The binder covered a surface of the target, a bacterial DUF4258 domain-containing protein, where a helix lay beside a group of strands and lysines, arginines and histidines mingled with tyrosines and aliphatic side chains. It was a 70-residue minibinder that met this surface with its second and third helices and the loop between them.

Target sequence: MFEVIDFSVHLLLKIEILKSHDINISKEIIEDIVRFPDKIEMGYKGRQIAQKGFDETHVLRVIYETKPEKILVITVYPGRRSRYEKD

Starting binder: QTAFERLKELFSEFANLFEKYAKNNSAMRDIHDYIKEDIKDSEGDEAFVKILIDLLKDELRRIKAFIASQ

Backbone model:
């Protein structure tokens, strides 16, 4: 059973910012990261951070909340693999 | 001014607003902590620094709107 994944208006703006830097992501790509991450970390106060590689040196990190009826995606940020990947 | 110096200036402004007005907002704390660490790793990666600058400008707009709504 697939969970409902909801997106804020701010996230749509983040997608456009990333696109202007040739990082072409979409709601569908963010959903894939949430469903099939390379790893999940715990954020502040129980939020989750799903992470997946997107190029040779960078990952995408998706910060989200799990609510009773949906997953709410809060934001997405790129990060360096050297910071967020070990061994 | 270099792009990395500009990024650090923008983050200082964001961090000051966060600590004064938004420290109990858990989403903004995650964003604050995430960006802080990524700035440390961004030196020498000008393309990544430019991405962070644009994202942080957006976060500055968001935190100012949050503060105004309080």
């Amino acid at each position: 059973m697939f969970e409902v994944i909801d997106f804020s208006v701010h996230l749509l703006l983040k997608i456009e910012i990333l696109k202007s830097h040739d990082i072409n992501i979409s709601k569908e790509i963010i959903e894939d990261i949430v469903r099939f991450p390379d790893k999940i970390e715990m954020g502040y106060k129980g939020r989750q951070i799903a992470q997946k590689g997107f190029d040779e040196t960078h990952v995408l990190r998706v910060i989200y909340e799990t609510k009773p009826e949906k997953i709410l995606v809060i934001t997405v940020y790129p990060g360096r693999r050297s910071r967020y990947e070990k061994d | 001014q270099t792009a990395f110096e500009r990024l650090k200036e923008l983050f200082s402004e964001f961090a000051n607003l966060f600590e004064k007005y938004a420290k109990n907002n858990s989403a903004m704390r995650d964003i604050h902590d995430y960006i802080k660490e990524d700035i440390k790793d961004s030196e020498g990666d000008e393309a990544f620094v430019k991405i962070l600058i644009d994202l942080l400008k957006d976060e500055l707009r968001r935190i100012k709107a949050f503060i105004a709504s309080q």

Every structure and effect described here was computed rather than measured.

## Variant 1: D38E

The substitution D38E, in the binder's second helix, was a predicted gain for binding. Glutamate kept the aspartate's hydrogen bond and packing with target Y84, and added a salt bridge and a backbone hydrogen bond to target R80, probably through its longer reach. This variant became the working design.

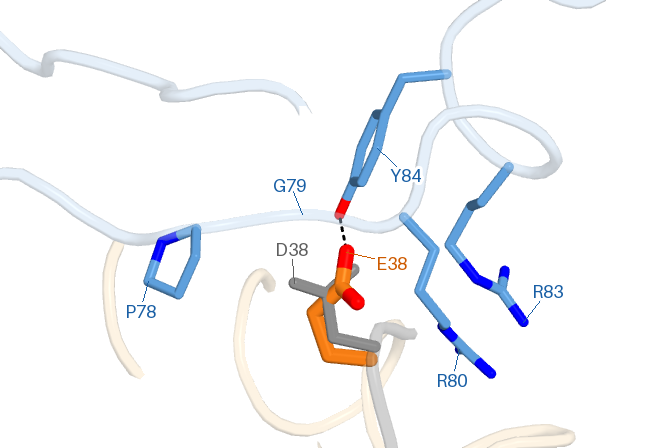
D38E, with the old side chain gray, the new one orange, and target residues including R80, R83 and Y84 blue. In every panel, a dashed line is a polar contact in that particular model; a bond that most other predictions lack is treated as absent in the text.

## Variant 2: S42V and R62H

Modelled binding after S42V and R62H was better than that of the working design, and both were kept. In the loop, valine rested against target R80, which serine had only grazed. In the third helix, histidine still touched target H10, giving up arginine's hydrogen bond but removing a positive charge near target K14. Either substitution could have been responsible.

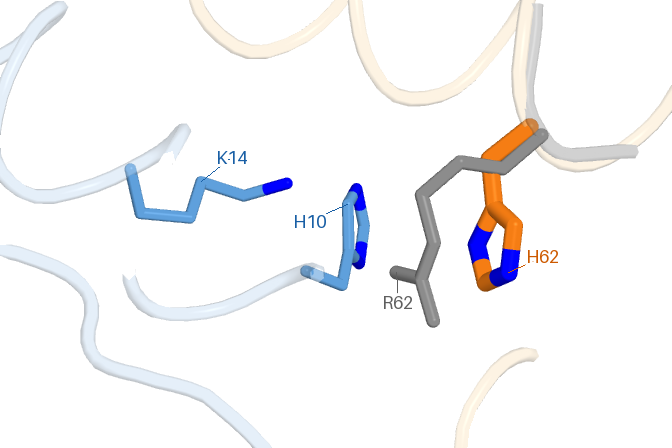
R62H beside target H10 and K14.

## Variant 3: E37D and E59M

With E37D and E59M, the binder was predicted to hold the target far more loosely. The shorter aspartate lost the salt bridge to target R83, while methionine, in the third helix, lost both the salt bridge to target K14 and the hydrogen bond to Y77. Both broken charge pairs may have mattered, and neither substitution was kept.

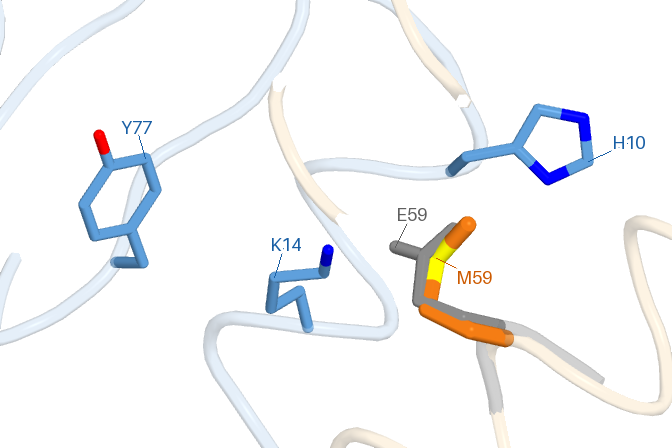
E59M with target H10, K14 and Y77.

## Variant 4: L55F and E59L

Carrying L55F and E59L, the binder was expected to bind far less readily, and the pair was dropped. Binder L55 had nestled among target K14, I17, L18, Y77 and P78, and E59 had paired with K14. Crowding and a lost charge were plausible causes, but the variant could not be placed reliably on the target.

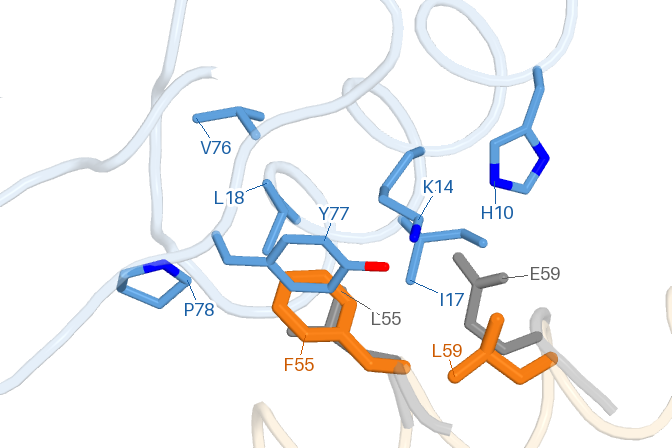
L55F and E59L with target K14, I17, L18 and Y77.

## Variant 5: V42W

Engineered into the working design, V42W loosened predicted binding. Tryptophan scarcely reached target R80, against which valine had packed, and binder D41 lost its salt bridge to that arginine. The large ring apparently fitted this loop poorly, so valine stayed.

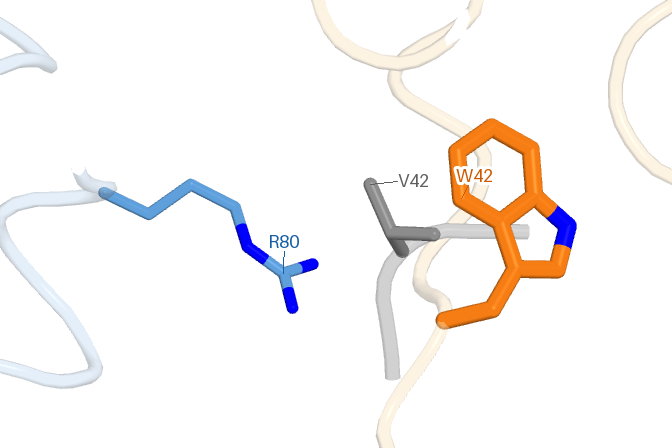
V42W near target R80.

## Variant 6: I31E, E59Q and H62R

Together, I31E, E59Q and H62R produced tighter modelled binding. Position 31, in the second helix, exchanged packing against target Y77 for a salt bridge to K14. Binder Q59 gave up the links to target K14 and Y77 and hydrogen-bonded to target H10, as did the restored R62. Binder D58 also lost its bridge to K14, so E31 seemed to have taken over the job of balancing that lysine. All three were carried forward.

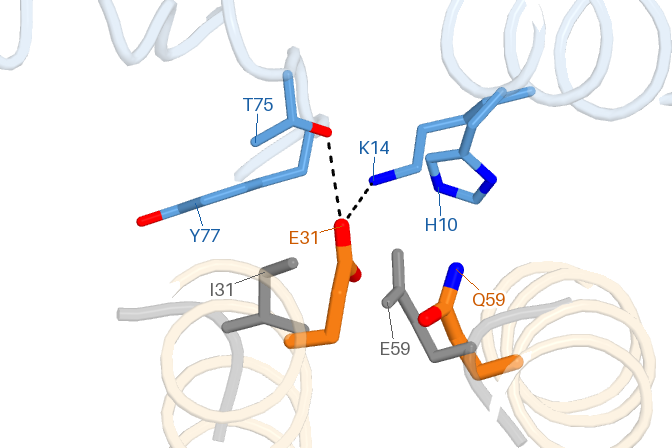
I31E and E59Q with target H10, K14, T75 and Y77.

## Variant 7: E31Q and Y34F

E31Q with Y34F amounted to a large predicted loss and was discarded. Neutral glutamine lost the salt bridge to target K14. One helical turn away, phenylalanine still touched target Y77 but lacked the hydroxyl for bonding to the P78 backbone. Both substitutions roughly preserved size, which pointed to lost polar interactions as the cause.

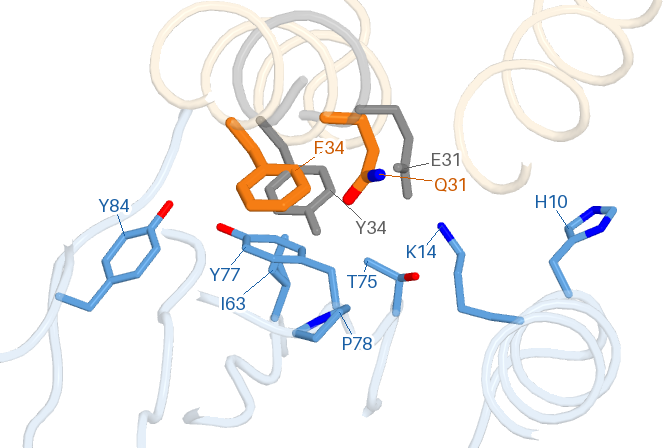
E31Q and Y34F with target K14, T75, Y77 and P78.

## Variant 8: D30I and D58L

After D30I and D58L, computed binding surpassed that of the working design, and both were adopted. Isoleucine replaced a salt bridge to target R47 with packing and remained against I63. In the third helix, leucine touched target L13, K14 and I17, where aspartate had met only I17. Better coverage of nonpolar surface, at either site or both, was the likely benefit.

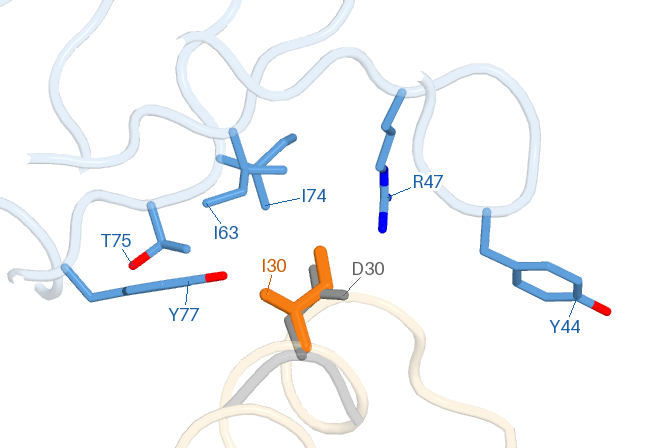
D30I with target R47, I63 and I74.

## Variant 9: I30K and F48Y

For I30K with F48Y, the prediction was much looser binding, in a different orientation. Lysine lost the packing against target R47 and I63, perhaps repelled by the arginine. Position 48, in the third helix, left target H58, P78, G79 and R80 and instead met K14 and Y77. The working design was retained.

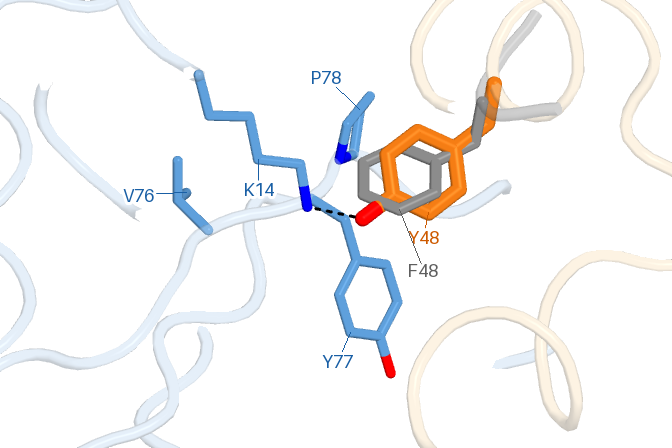
F48Y with target K14 and Y77, the old binder overlaid on the new pose.

## Variant 10: E37Y and V42Q

Given E37Y and V42Q, the binder was modelled as binding far less readily, and neither was kept. Tyrosine forfeited the salt bridge to target R83 and lay against I63, while glutamine lost valine's contact with target R80. The binder shifted, separating its E31 from target K14, so the damage probably extended beyond the substituted sites.

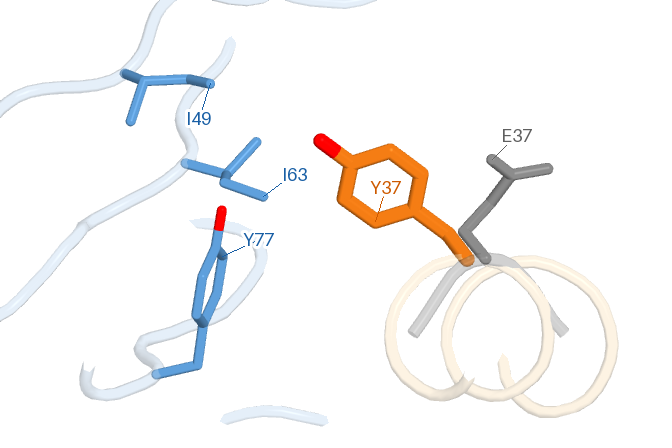
E37Y with target I49, I63 and Y77, the old binder overlaid on the new pose.

## Variant 11: S26Q

Introduced into the second helix, S26Q roughly preserved predicted binding. A hydrogen bond to target R47 gave way to packing against Y44, apparently an even trade. Serine remained in the working design.

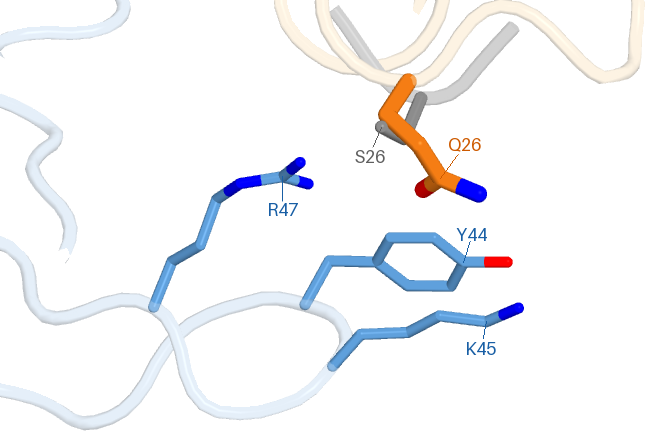
S26Q with target Y44, K45 and R47.

## Variant 12: F48E and R62L

Compared with the working design, F48E and R62L produced looser computed binding and were set aside. Glutamate hydrogen-bonded to target H58 and touched R80, but no longer covered P78 and G79. Leucine maintained the contact with target H10. Lost aromatic packing was a plausible cause, although the two effects were not separated.

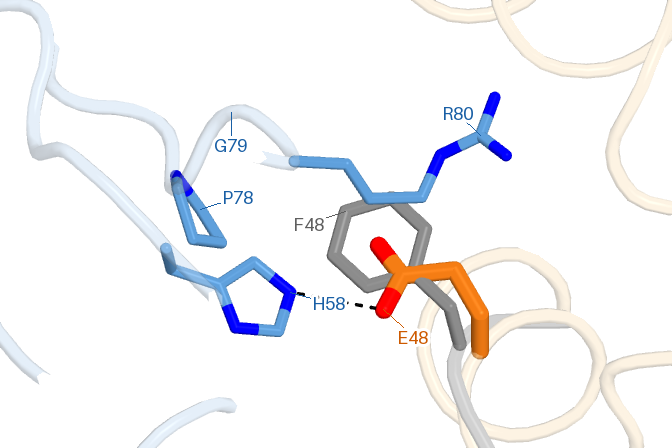
F48E with target H58, P78, G79 and R80.

## Variant 13: E37W and D41Q

The pair E37W and D41Q was a heavy loss for predicted binding and was not adopted. Both acids had formed salt bridges to target R83, and D41 another to R80. In a different binding arrangement, tryptophan met target I63 and glutamine met Y77, suggesting that the charge pairs had helped to position the binder.

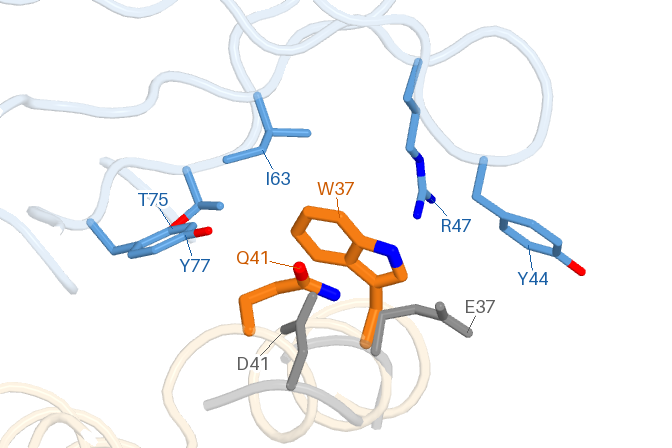
E37W and D41Q with target I63 and Y77, the old binder overlaid on the new pose.

## Variant 14: F48S and L58S

Expected binding after F48S and L58S was on par with that of the working design, which stayed in place. Binder S48 traded the ring's broad contacts for packing against target Y77 and a hydrogen bond to the P78 backbone. S58 lost leucine's hold on target L13, K14 and I17. The binder sat differently, and the contacts did not explain why these losses were tolerated.

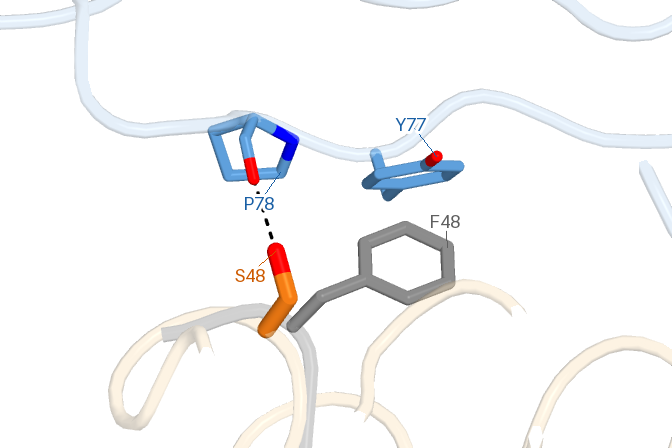
F48S with target Y77 and P78, the old binder overlaid on the new pose.

## Variant 15: K50L

With K50L in its third helix, the binder was predicted to bind far more loosely, so lysine stayed. Both side chains merely brushed target H21, yet the binder shifted, and its S26, I30 and E31 lost their respective contacts with target R47, I63 and K14. The local contacts offered no reason for this movement.

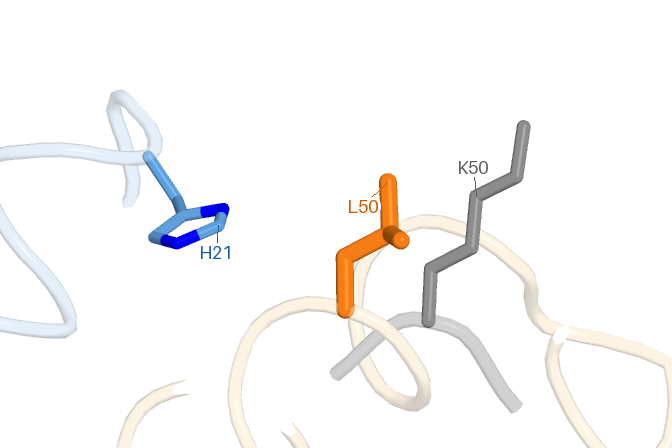
K50L near target H21.

## Variant 16: S26D and F48L

Bearing S26D and F48L, the binder was expected to bind less readily, and both were dropped. Aspartate replaced serine's hydrogen bond with salt bridges to target K45 and R47. Leucine still touched target P78 and R80 but missed H58 and G79. The reduced coverage may have outweighed the new charge pairs, though neither substitution was tested alone.

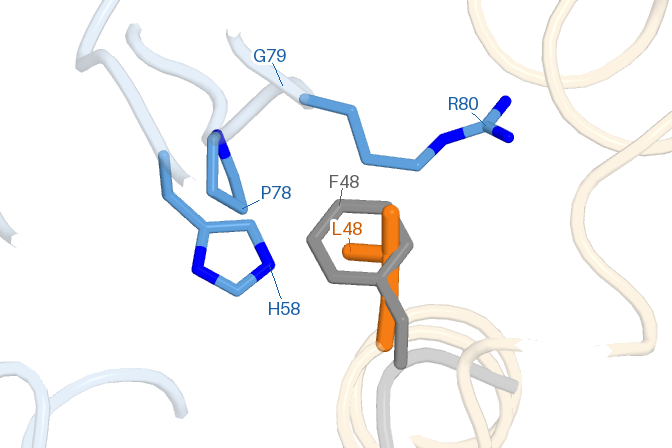
F48L with target H58, P78, G79 and R80.

## Variant 17: Q59D

Built into the working design, Q59D left modelled binding about the same and was not carried forward. Glutamine by now only skimmed target K14, and aspartate only skimmed H10. With binder E31 serving the lysine, position 59 seemed to have become peripheral.

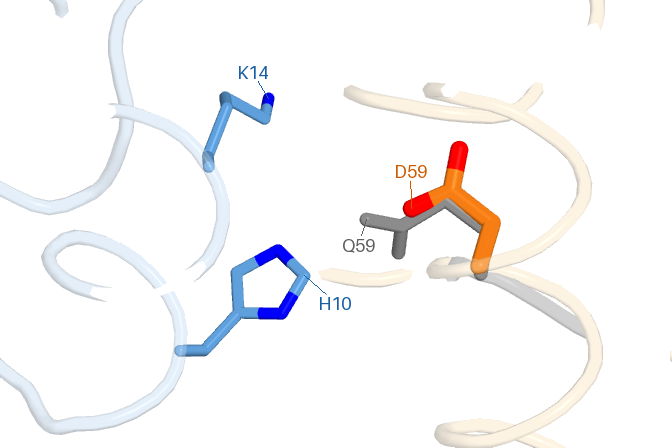
Q59D with target H10 and K14.

## Variant 18: A27Y, I30W and Y34A

A27Y, I30W and Y34A, all in the second helix, produced much looser predicted binding and were discarded. The new tyrosine reached target H10 and tryptophan lay against R47, I74 and T75, but alanine abandoned target Y77 and P78. The binder shifted and its E31 parted from target K14 and T75. Added bulk, the missing Y34 ring, or both could have displaced the helix.

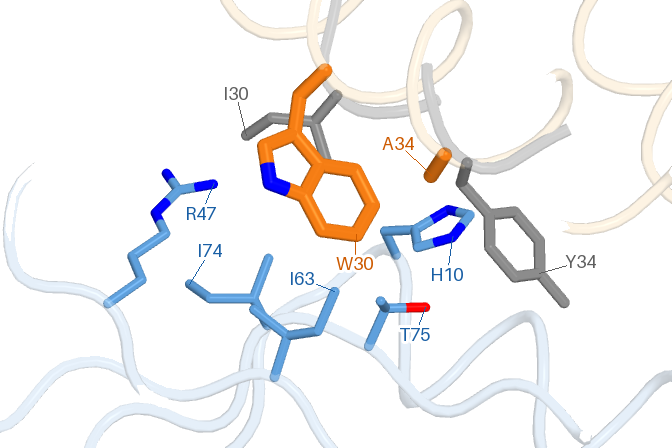
I30W and Y34A with target R47, I63, I74 and T75, the old binder overlaid on the new pose.

## The resulting design

The best design was variant 8, with predicted binding far better than the start's. It carried D30I, I31E, D38E, S42V, D58L and E59Q.

Final binder: QTAFERLKELFSEFANLFEKYAKNNSAMRIEHDYIKEEIKDVEGDEAFVKILIDLLKLQLRRIKAFIASQ

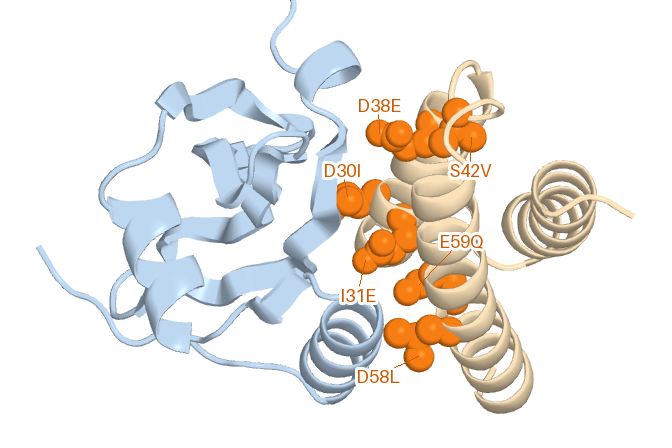
The final complex, with the target pale blue, the binder pale orange and side chains that differ from the start as orange spheres.

The predictions favored a binder with acids facing the target's basic residues: E31 for K14, and E37, E38 and D41 for the R80 and R83 patch. They also favored tyrosine at 34, its ring against target Y77 and its hydroxyl available to the P78 backbone. Nonpolar side chains completed the interface, with I30 against target R47 and I63, a compact V42 against R80, and L55 and L58 along the target helix around I17. Binder F48 covered target H58 and P78 to R80, although one reoriented variant did as well without it.

Because most substitutions came in groups, many of these preferences remained inferences. The predictions weighed against stripping the acids that faced target K14 or R83 without replacing them, against tryptophan at 42 or leucine at 50, and against combinations that put new aromatic rings at 30, 37 or 55.